# Designing a nanobody against cytochrome c

The target was cytochrome c from Hyphomicrobiales.

Target sequence: MKRTLFVAGLVAFGVTAAIAQSNKVEQRQALMKEMGAQSRTLGGMLRGQAPFDAAQVQAGLKVFAENAQKAGPLFTEDTKGAEKTAALPALWDSKAQFDSILAKFGQDAQAAMASIKDEATMKAELPKVLQNCGTCHQTFRKS

Starting nanobody, numbered sequentially: DVQLQASGGGSVQAGGSLRLSCVASQNVDDFMDMGWYRQVPGSQRERVALIIFEYIEYAGSVEGRFTISRDNAKNSIYLQMNNLKPEDSAVYYCRAWDNPFYWGQGTQVTVSS

This is the structural model for those sequences.
């Protein structure tokens, strides 16, 4: 009985820890995938490949703002060495810089929701939001 | 495979001009952004100019002297560099972003005083 409880406890504890680590990596990858899809939709409007759609711009910016806020806490130290992570170790070496860039991205997205009202304001303001993707990924994401 | 080929570097005296060219293996509008970066030995690459469709941004140190432009028919972006200074000496790279990054090989710019 004691050995069975210890084995079940250790297995459950070890499995829940591994699941929690895997869940954080999967969750932040899902947040990034959603933002990537929105970036492609909004980029298409900027490039004239799709007509301006204010509702889609607002929806995409909302995803940016929300997912930026959700993503930061998922980059915990215990996920630094995770096998499936796309993040470079430099992220944790410079966590304050990473958090600052992510916060700026979310703030820029929120500001753009207020300022973008038509195609002209989209062309003026949306690129400022989108350039945050490259800025962060250049330093902190595996190629 | 995306390929970027930068050219047009060289040696000039301070106050001179150079024009860099970057030819992509596909339409340059297919990327989310493109830009010019430069690197001196021992430093990180720094962004010099960014172009996102009609939106253009420059590093403060080159604004008013450098001009980025795009020619979709030639799958190219350019960097016109005027009134060059010794501190502009670096290896210049073109970059395209469409997750992932694509980098061209560098082209050396040397500005003598």
């Amino acid at each position: 009985m004691k050995r069975t409880l210890f084995v079940a406890g250790l297995v459950a504890f070890g499995v829940t820890a591994a699941i929690a680590q895997s869940n954080k990596v999967e969750q932040r990858q899902a947040l990034m995938k959603e933002m990537g899809a929105q970036s492609r939709t909004l980029g298409g409007m900027l490039r004239g490949q799709a007509p301006f759609d204010a509702a889609q711009v607002q929806a995409g910016l909302k995803v940016f703002a929300e997912n930026a806020q959700k993503a930061g806490p998922l980059f915990t130290e215990d996920t630094k060495g995770a096998e499936k992570t796309a993040a470079l170790p430099a992220l944790w070496d410079s966590k304050a810089q990473f958090d600052s860039i992510l916060a700026k991205f979310g703030q820029d997205a929120q500001a753009a929701m207020a300022s973008i009202k038509d195609e002209a304001t989209m062309k003026a303001e949306l690129p400022k939001v989108l350039q945050n993707c490259g800025t962060c990924h250049q330093t902190f994401r595996k190629s | 495979d995306v390929q970027l080929q930068a050219s047009g570097g060289g040696s000039v005296q301070a106050g001179g001009s150079l024009r860099l060219s970057c030819v992509a293996s596909q339409n340059v509008d297919d990327f989310m952004d493109m830009g010019w970066y430069r690197q001196v030995p021992g430093s990180q690459r720094e962004r010099v100019a960014l172009i996102i469709f009609e939106y253009i941004e420059y590093a403060g140190s080159v604004e008013g002297r450098f001009t980025i432009s795009r020619d979709n028919a030639k799958n190219s972006i350019y960097l016109q560099m005027n009134n060059l200074k010794p501190e502009d000496s670096a290896v210049y790279y073109c970059r395209a972003w469409d997750n992932p990054f694509y980098w061209g090989q560098g082209t050396q710019v040397t500005v003598s005083s």

All structures and outcomes here were computed, with each verdict resting on a predicted interface rather than an experiment.

## CDR1 and the target's Arg47

The first replacement in the binder was Asp29Trp, in CDR1, where aspartate had made a backbone hydrogen bond to target Arg47. Predicted affinity was higher than at the start, and this variant became the working design. Tryptophan packed against that arginine and hydrogen-bonded to its backbone, while binder Ile52 gained contact with target Gln131. The broad indole ring probably suited arginine's long side chain.

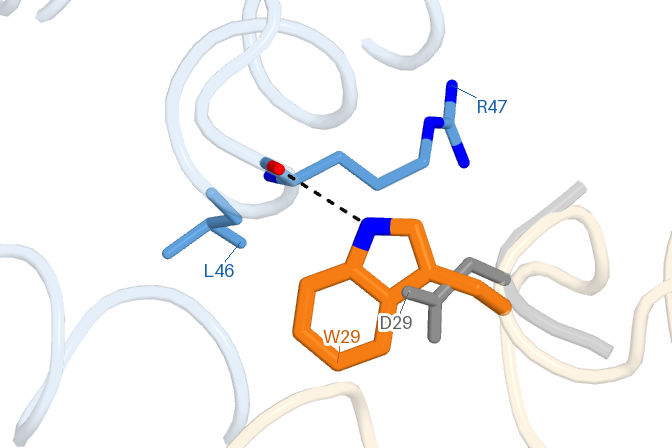
Asp29Trp beside target Leu46 and Arg47, with the old side chain gray, the new one orange and target residues blue. Each close-up shows one of several predicted models, with close polar atoms joined by dashes; only those that persist from model to model count as bonds in the text.

The next variant combined Phe31Leu, Met32Trp and Phe53Glu. In CDR1, Phe31 had grazed target Arg47, and Met32 target Ser39, Arg47 and Leu130; in CDR2, Phe53 had rested on target Leu46 and Arg47. Predicted binding worsened greatly, and no reliable pose emerged. Placing a charge against leucine may have been costly, although the replacements were not separated.

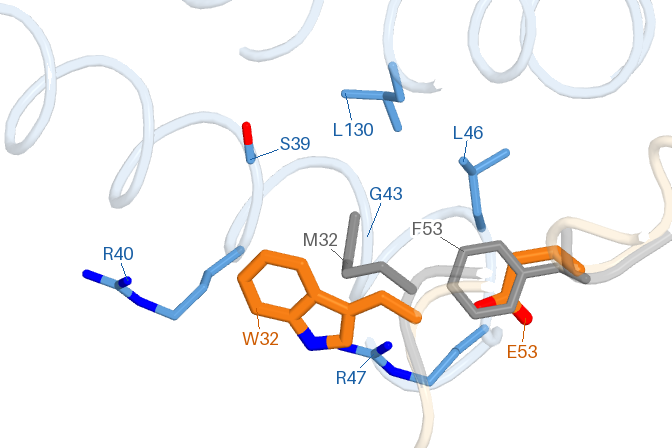
Phe53Glu and Met32Trp, overlaid on the earlier pose near target Leu46, Arg47 and Leu130.

## CDR2 and the neighboring loops

Asp30Ser, Ile52Thr and Glu54Ser came together. Asp30 had lightly touched target Arg47 and Gln49, Ile52 had packed against target Pro127 and Gln131, and Glu54 had brushed target Lys123. Modelled affinity fell sharply, leaving the binder's placement uncertain. Losing two negative charges near basic residues, or some nonpolar surface, could have been responsible.

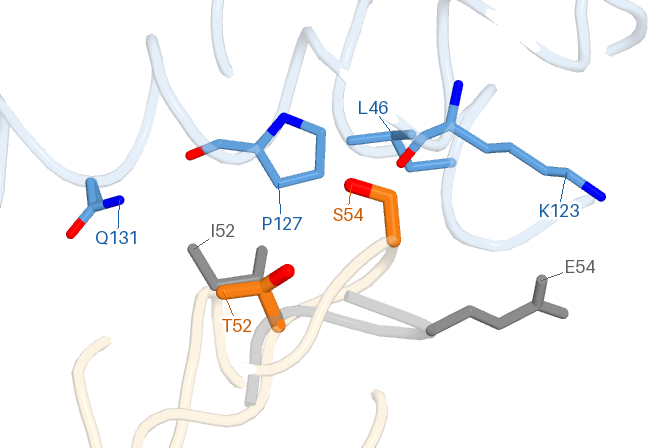
Glu54Ser and Ile52Thr, overlaid on the earlier pose near target Lys123, Pro127 and Gln131.

Another variant carried Phe53Trp, Glu57Arg and Asn99Gly. Phe53 had lain against target Leu46 and Arg47, while Glu57 and CDR3's Asn99 had hydrogen-bonded to target Gln131 and Arg141, respectively. The combination seemed to hurt predicted binding badly. Without a dependable pose, the larger ring, reversed charge and lost amide all remained possible causes.

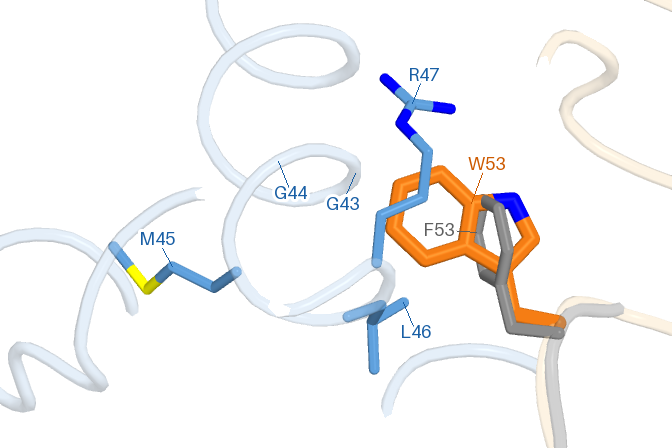
Phe53Trp, overlaid on the earlier pose near target Leu46 and Arg47.

Glu57Val alone altered that hydrogen-bonding partner of target Gln131. Set against the working design, its computed affinity came out far behind, with no trustworthy pose. Valine's side chain cannot hydrogen-bond, which suggested that this polar contact mattered.

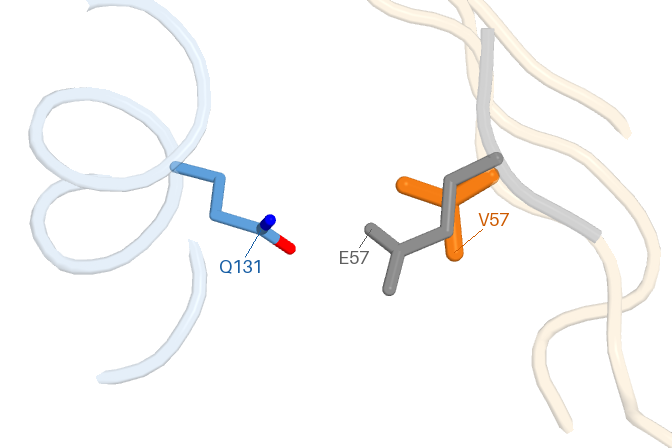
Glu57Val, overlaid on the earlier pose beside target Gln131.

Ile52Phe enlarged the side chain that had packed against target Pro127 and Gln131. Predicted affinity was much lower, and the complex could not be modelled with confidence. Both residues are hydrophobic, so shape was the likelier problem: a rigid ring may not have fitted isoleucine's space.

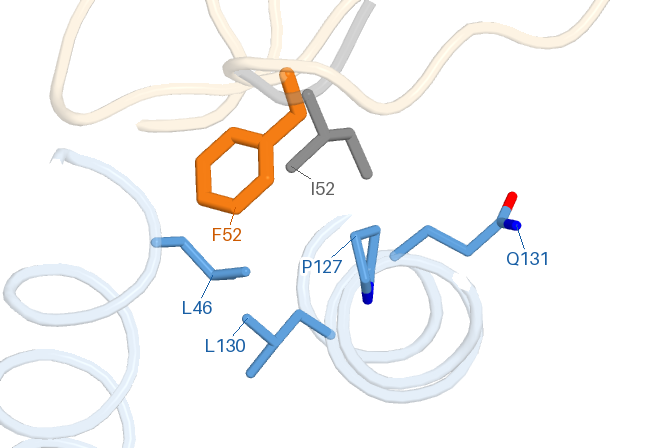
Ile52Phe, overlaid on the earlier pose near target Pro127, Leu130 and Gln131.

## The CDR1 and CDR3 contacts

Trp29Ser exchanged the ring that had covered target Arg47 and bonded to its backbone. Predicted binding worsened, and the working design kept tryptophan. Serine made only glancing contact with the arginine. Like the original aspartate, it was probably too small to supply comparable packing.

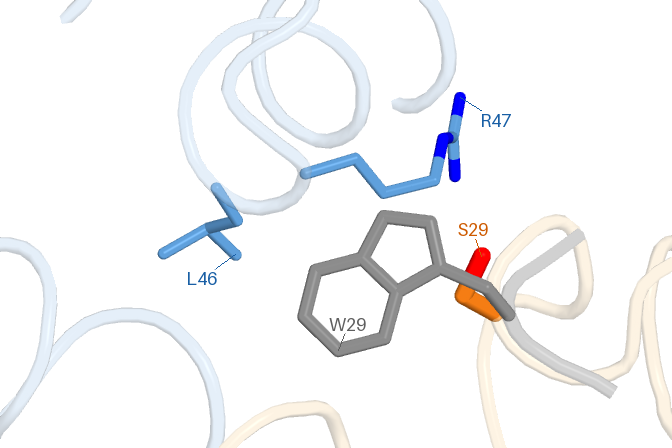
Trp29Ser beside target Leu46 and Arg47.

Phe31Tyr, Asn99Ala and Phe101Pro were then combined. Phe31 had skimmed target Arg47, Asn99 had hydrogen-bonded to target Arg141, and Phe101 had packed against target Gly134, His137 and Gln138. Expected affinity dropped steeply, and no convincing pose was found. Proline might have distorted CDR3, but its effect was not isolated.

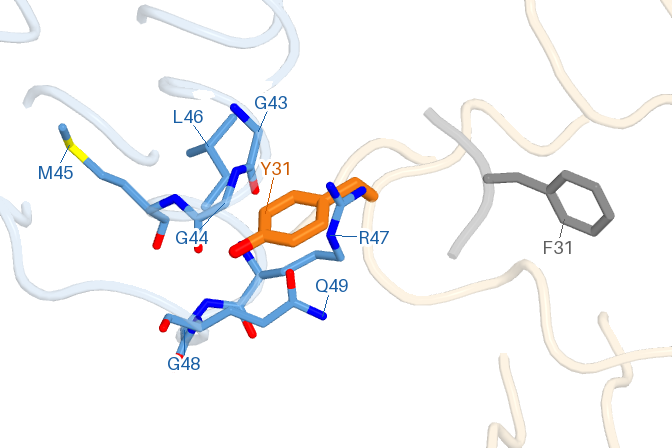
Phe31Tyr, overlaid on the earlier pose near target Arg47 and Gln49.

The next variant introduced Asp33Glu, Trp97Tyr and Phe101Met. Asp33 had lacked any steady target contact, Trp97 had rested on target Gly134, and Phe101 on target Gly134, His137 and Gln138. These replacements seemed to help predicted binding, and all three entered the working design.

Tyr97 packed against target Cys133 and Gly134 and hydrogen-bonded to target His137. Met101 retained contact with target Gly134 and Gln138, while Glu33 just reached target Gln131. Binder Met32 and Trp103 also gained packing against target Leu130 and Gln138, respectively. Glycine leaves a helix surface exposed, and tyrosine may have covered it while adding a polar contact, though the gain belonged to the set.

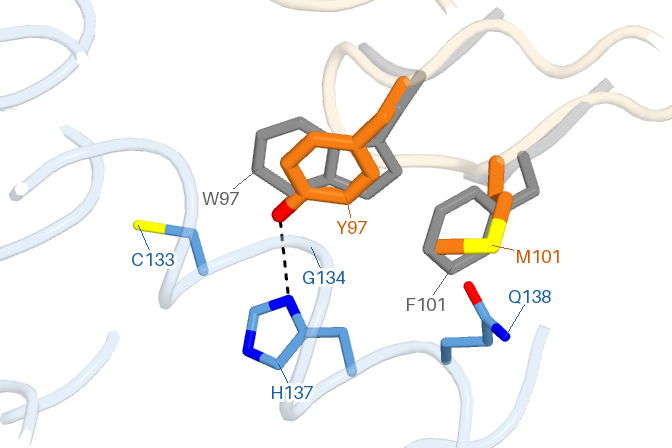
Trp97Tyr and Phe101Met beside target Cys133, Gly134, His137 and Gln138.

## Contacts along the target's Lys123 to Gln138 stretch

Glu54Tyr, Tyr55Trp and Met101His were tried together. Glu54 had lightly contacted target Lys123, Tyr55 had packed against target Pro127 and Lys128, and Met101 against target Gly134 and Gln138. Computed affinity came out far behind that of the working design.

Tyr54 packed against target Leu46 and Lys123 and bonded to the leucine's backbone, but Trp55 kept only target Pro127, and His101 only target Gln138. Binder Arg47 lost its hydrogen bond to target Gln131, and binder Arg95 and Trp103 lost their contacts with target Gln138. The local gain was apparently outweighed by these wider losses.

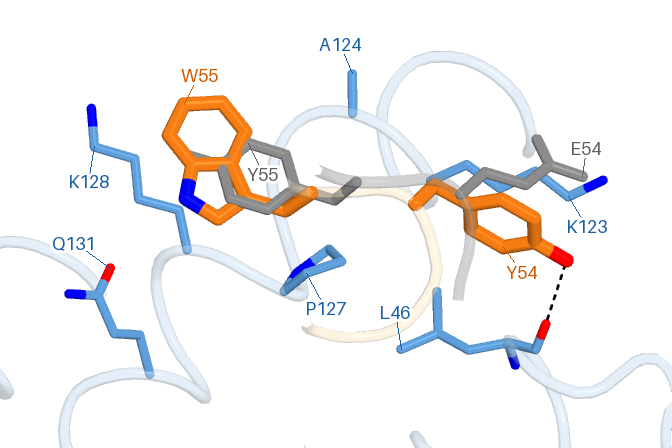
Tyr55Trp and Glu54Tyr near target Leu46, Lys123, Pro127 and Lys128.

Trp29Phe, Phe53Tyr and Met101Phe formed another variant. Trp29 had packed against and bonded to target Arg47, Phe53 had contacted target Leu46 and Arg47, and Met101 target Gly134 and Gln138. Predicted affinity was far lower, with no secure pose. Phenylalanine lacks tryptophan's hydrogen-bond donor, one possible but unisolated cause.

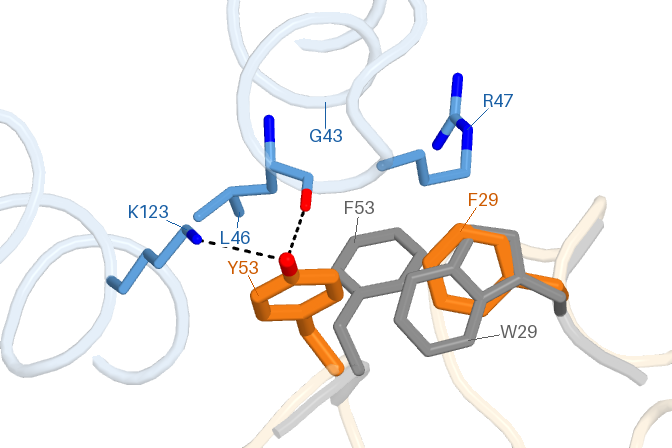
Phe53Tyr and Trp29Phe near target Leu46 and Arg47.

Next came Glu54Asp, Tyr55Gly and Tyr97Glu. Glu54 had grazed target Lys123, Tyr55 had covered target Pro127 and Lys128, and Tyr97 had covered target Cys133 and Gly134 while bonding to His137. Modelled binding worsened severely, and the pose was unresolved. Removing two aromatic rings probably sacrificed too much packing.

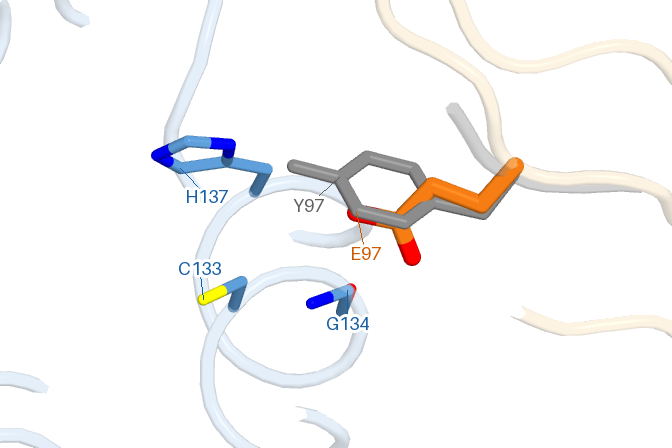
Tyr97Glu, overlaid on the earlier pose near target Cys133, Gly134 and His137.

Phe31Asp, Tyr55Ser and Asn99Tyr altered a faint contact with target Arg47, packing against target Pro127 and Lys128, and a hydrogen bond to target Arg141, respectively. Predicted affinity fell heavily, and no credible pose remained. Serine presumably could not cover the proline as tyrosine had, though either accompanying replacement could have contributed.

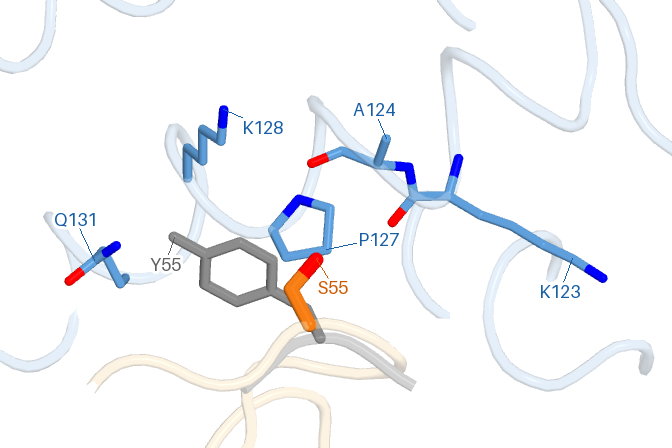
Tyr55Ser, overlaid on the earlier pose near target Pro127 and Lys128.

Another variant joined Glu33Asp, Arg95Lys and Tyr97Arg. Glu33 had brushed target Gln131, Arg95 had hydrogen-bonded to target Gln138, and Tyr97 had engaged target Cys133, Gly134 and His137. The changes seemed to hurt predicted binding greatly, leaving no reliable placement. Lysine may have lacked arginine's bonding geometry, or arginine may have substituted poorly for the ring.

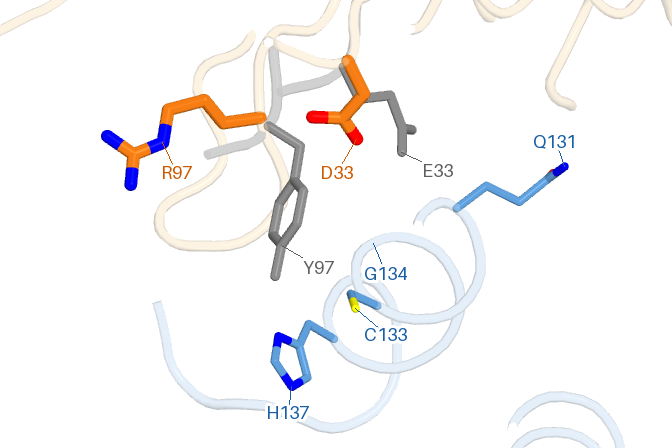
Tyr97Arg and Glu33Asp, overlaid on the earlier pose near target Gln131, Gly134 and His137.

## The surface around the target's Leu130 and His137

Met32Gln, Phe53Tyr and Asn99Gly were then combined. Met32 had packed against target Leu130, Phe53 against target Leu46 and Arg47, and Asn99 had hydrogen-bonded to target Arg141. Computed affinity came out ahead, and this variant became the working design.

Gln32 hydrogen-bonded to the backbone of target Leu130. Tyr53 preserved its packing and added a hydrogen bond to target Arg47, although binder Asp30 lost a backbone bond to that residue. Gly99 bonded to target Arg141 through its own backbone, so no side chain was needed there. The added polar contacts plausibly helped, but none was tested alone. Phe53Tyr and Asn99Gly had each appeared in a much poorer variant, showing how little a combination reveals about one member.

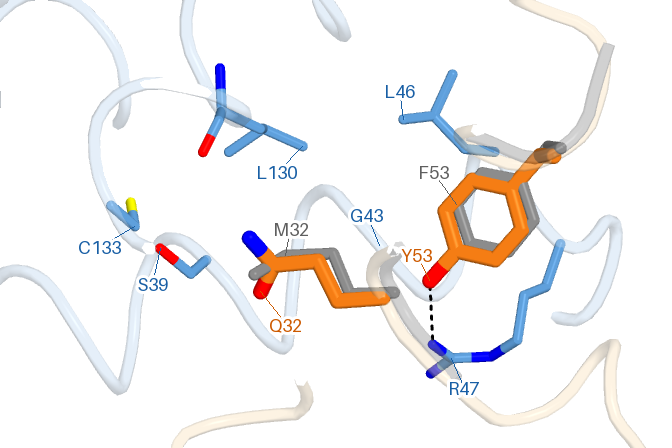
Phe53Tyr and Met32Gln near target Leu46, Arg47 and Leu130.

Tyr97Gln replaced the ring that had packed against target Cys133, Gly134 and His137 and hydrogen-bonded to the histidine. Predicted affinity was lower, so tyrosine stayed. Glutamine scarcely touched those residues. Binder Gln32 also lost its bond to target Leu130, and binder Arg95 and Trp103 their contacts with target Gln138, suggesting that the ring helped seat the surrounding interface.

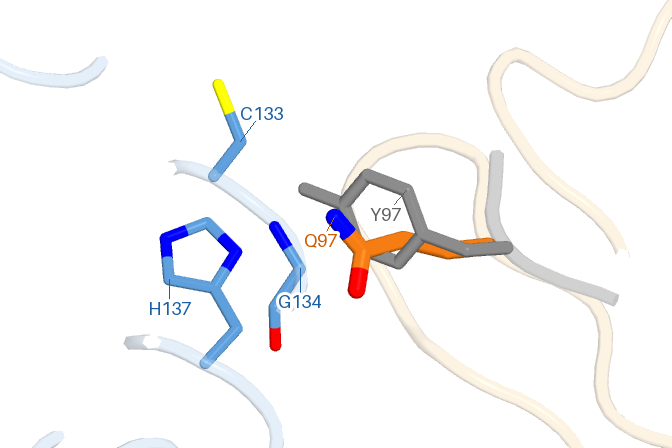
Tyr97Gln beside target Cys133, Gly134 and His137.

## What the target wants from a binder

The best design carried Asp29Trp, Met32Gln, Asp33Glu, Phe53Tyr, Trp97Tyr, Asn99Gly and Phe101Met. Its interface was confidently modelled, and its predicted binding was far better than at the start.

Final sequence: DVQLQASGGGSVQAGGSLRLSCVASQNVWDFQEMGWYRQVPGSQRERVALIIYEYIEYAGSVEGRFTISRDNAKNSIYLQMNNLKPEDSAVYYCRAYDGPMYWGQGTQVTVSS

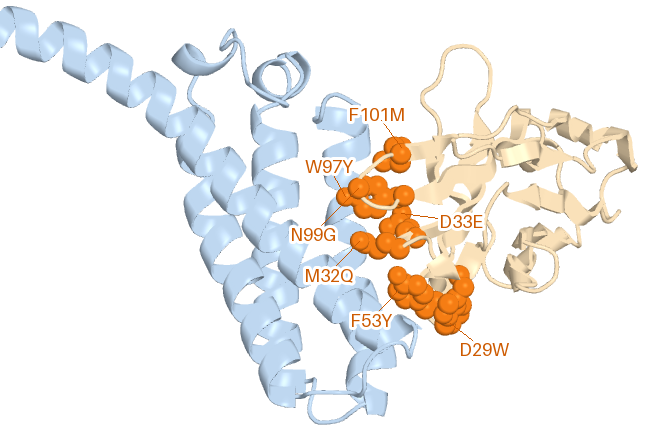
The final complex, with the target pale blue, the binder pale orange and side chains that differ from the start shown as orange spheres.

The predictions favored aromatic packing combined with hydrogen bonding: binder Trp29 on target Arg47, and binder Tyr97 on target Cys133, Gly134 and His137. They also favored compact, hydrophobic Ile52 against target Pro127, and hydrogen-bonding Glu57 facing target Gln131. Single replacements supported these four positions.

Less direct evidence favored binder Tyr53 on target Leu46 and Arg47, Tyr55 on target Pro127 and Lys128, and flexible Met101 on target Gly134 and Gln138. Polar contacts completed the modelled interface: binder Gln32 with the backbone of target Leu130, Glu54 in a salt bridge with target Lys123, framework Arg47 with target Gln131, and Tyr37 and Arg95 with target Gln138.

The predictions argued against small side chains at binder position 29, a bulky ring at 52, a nonpolar residue at 57 and, at 97, trading the aromatic ring for a flexible polar chain.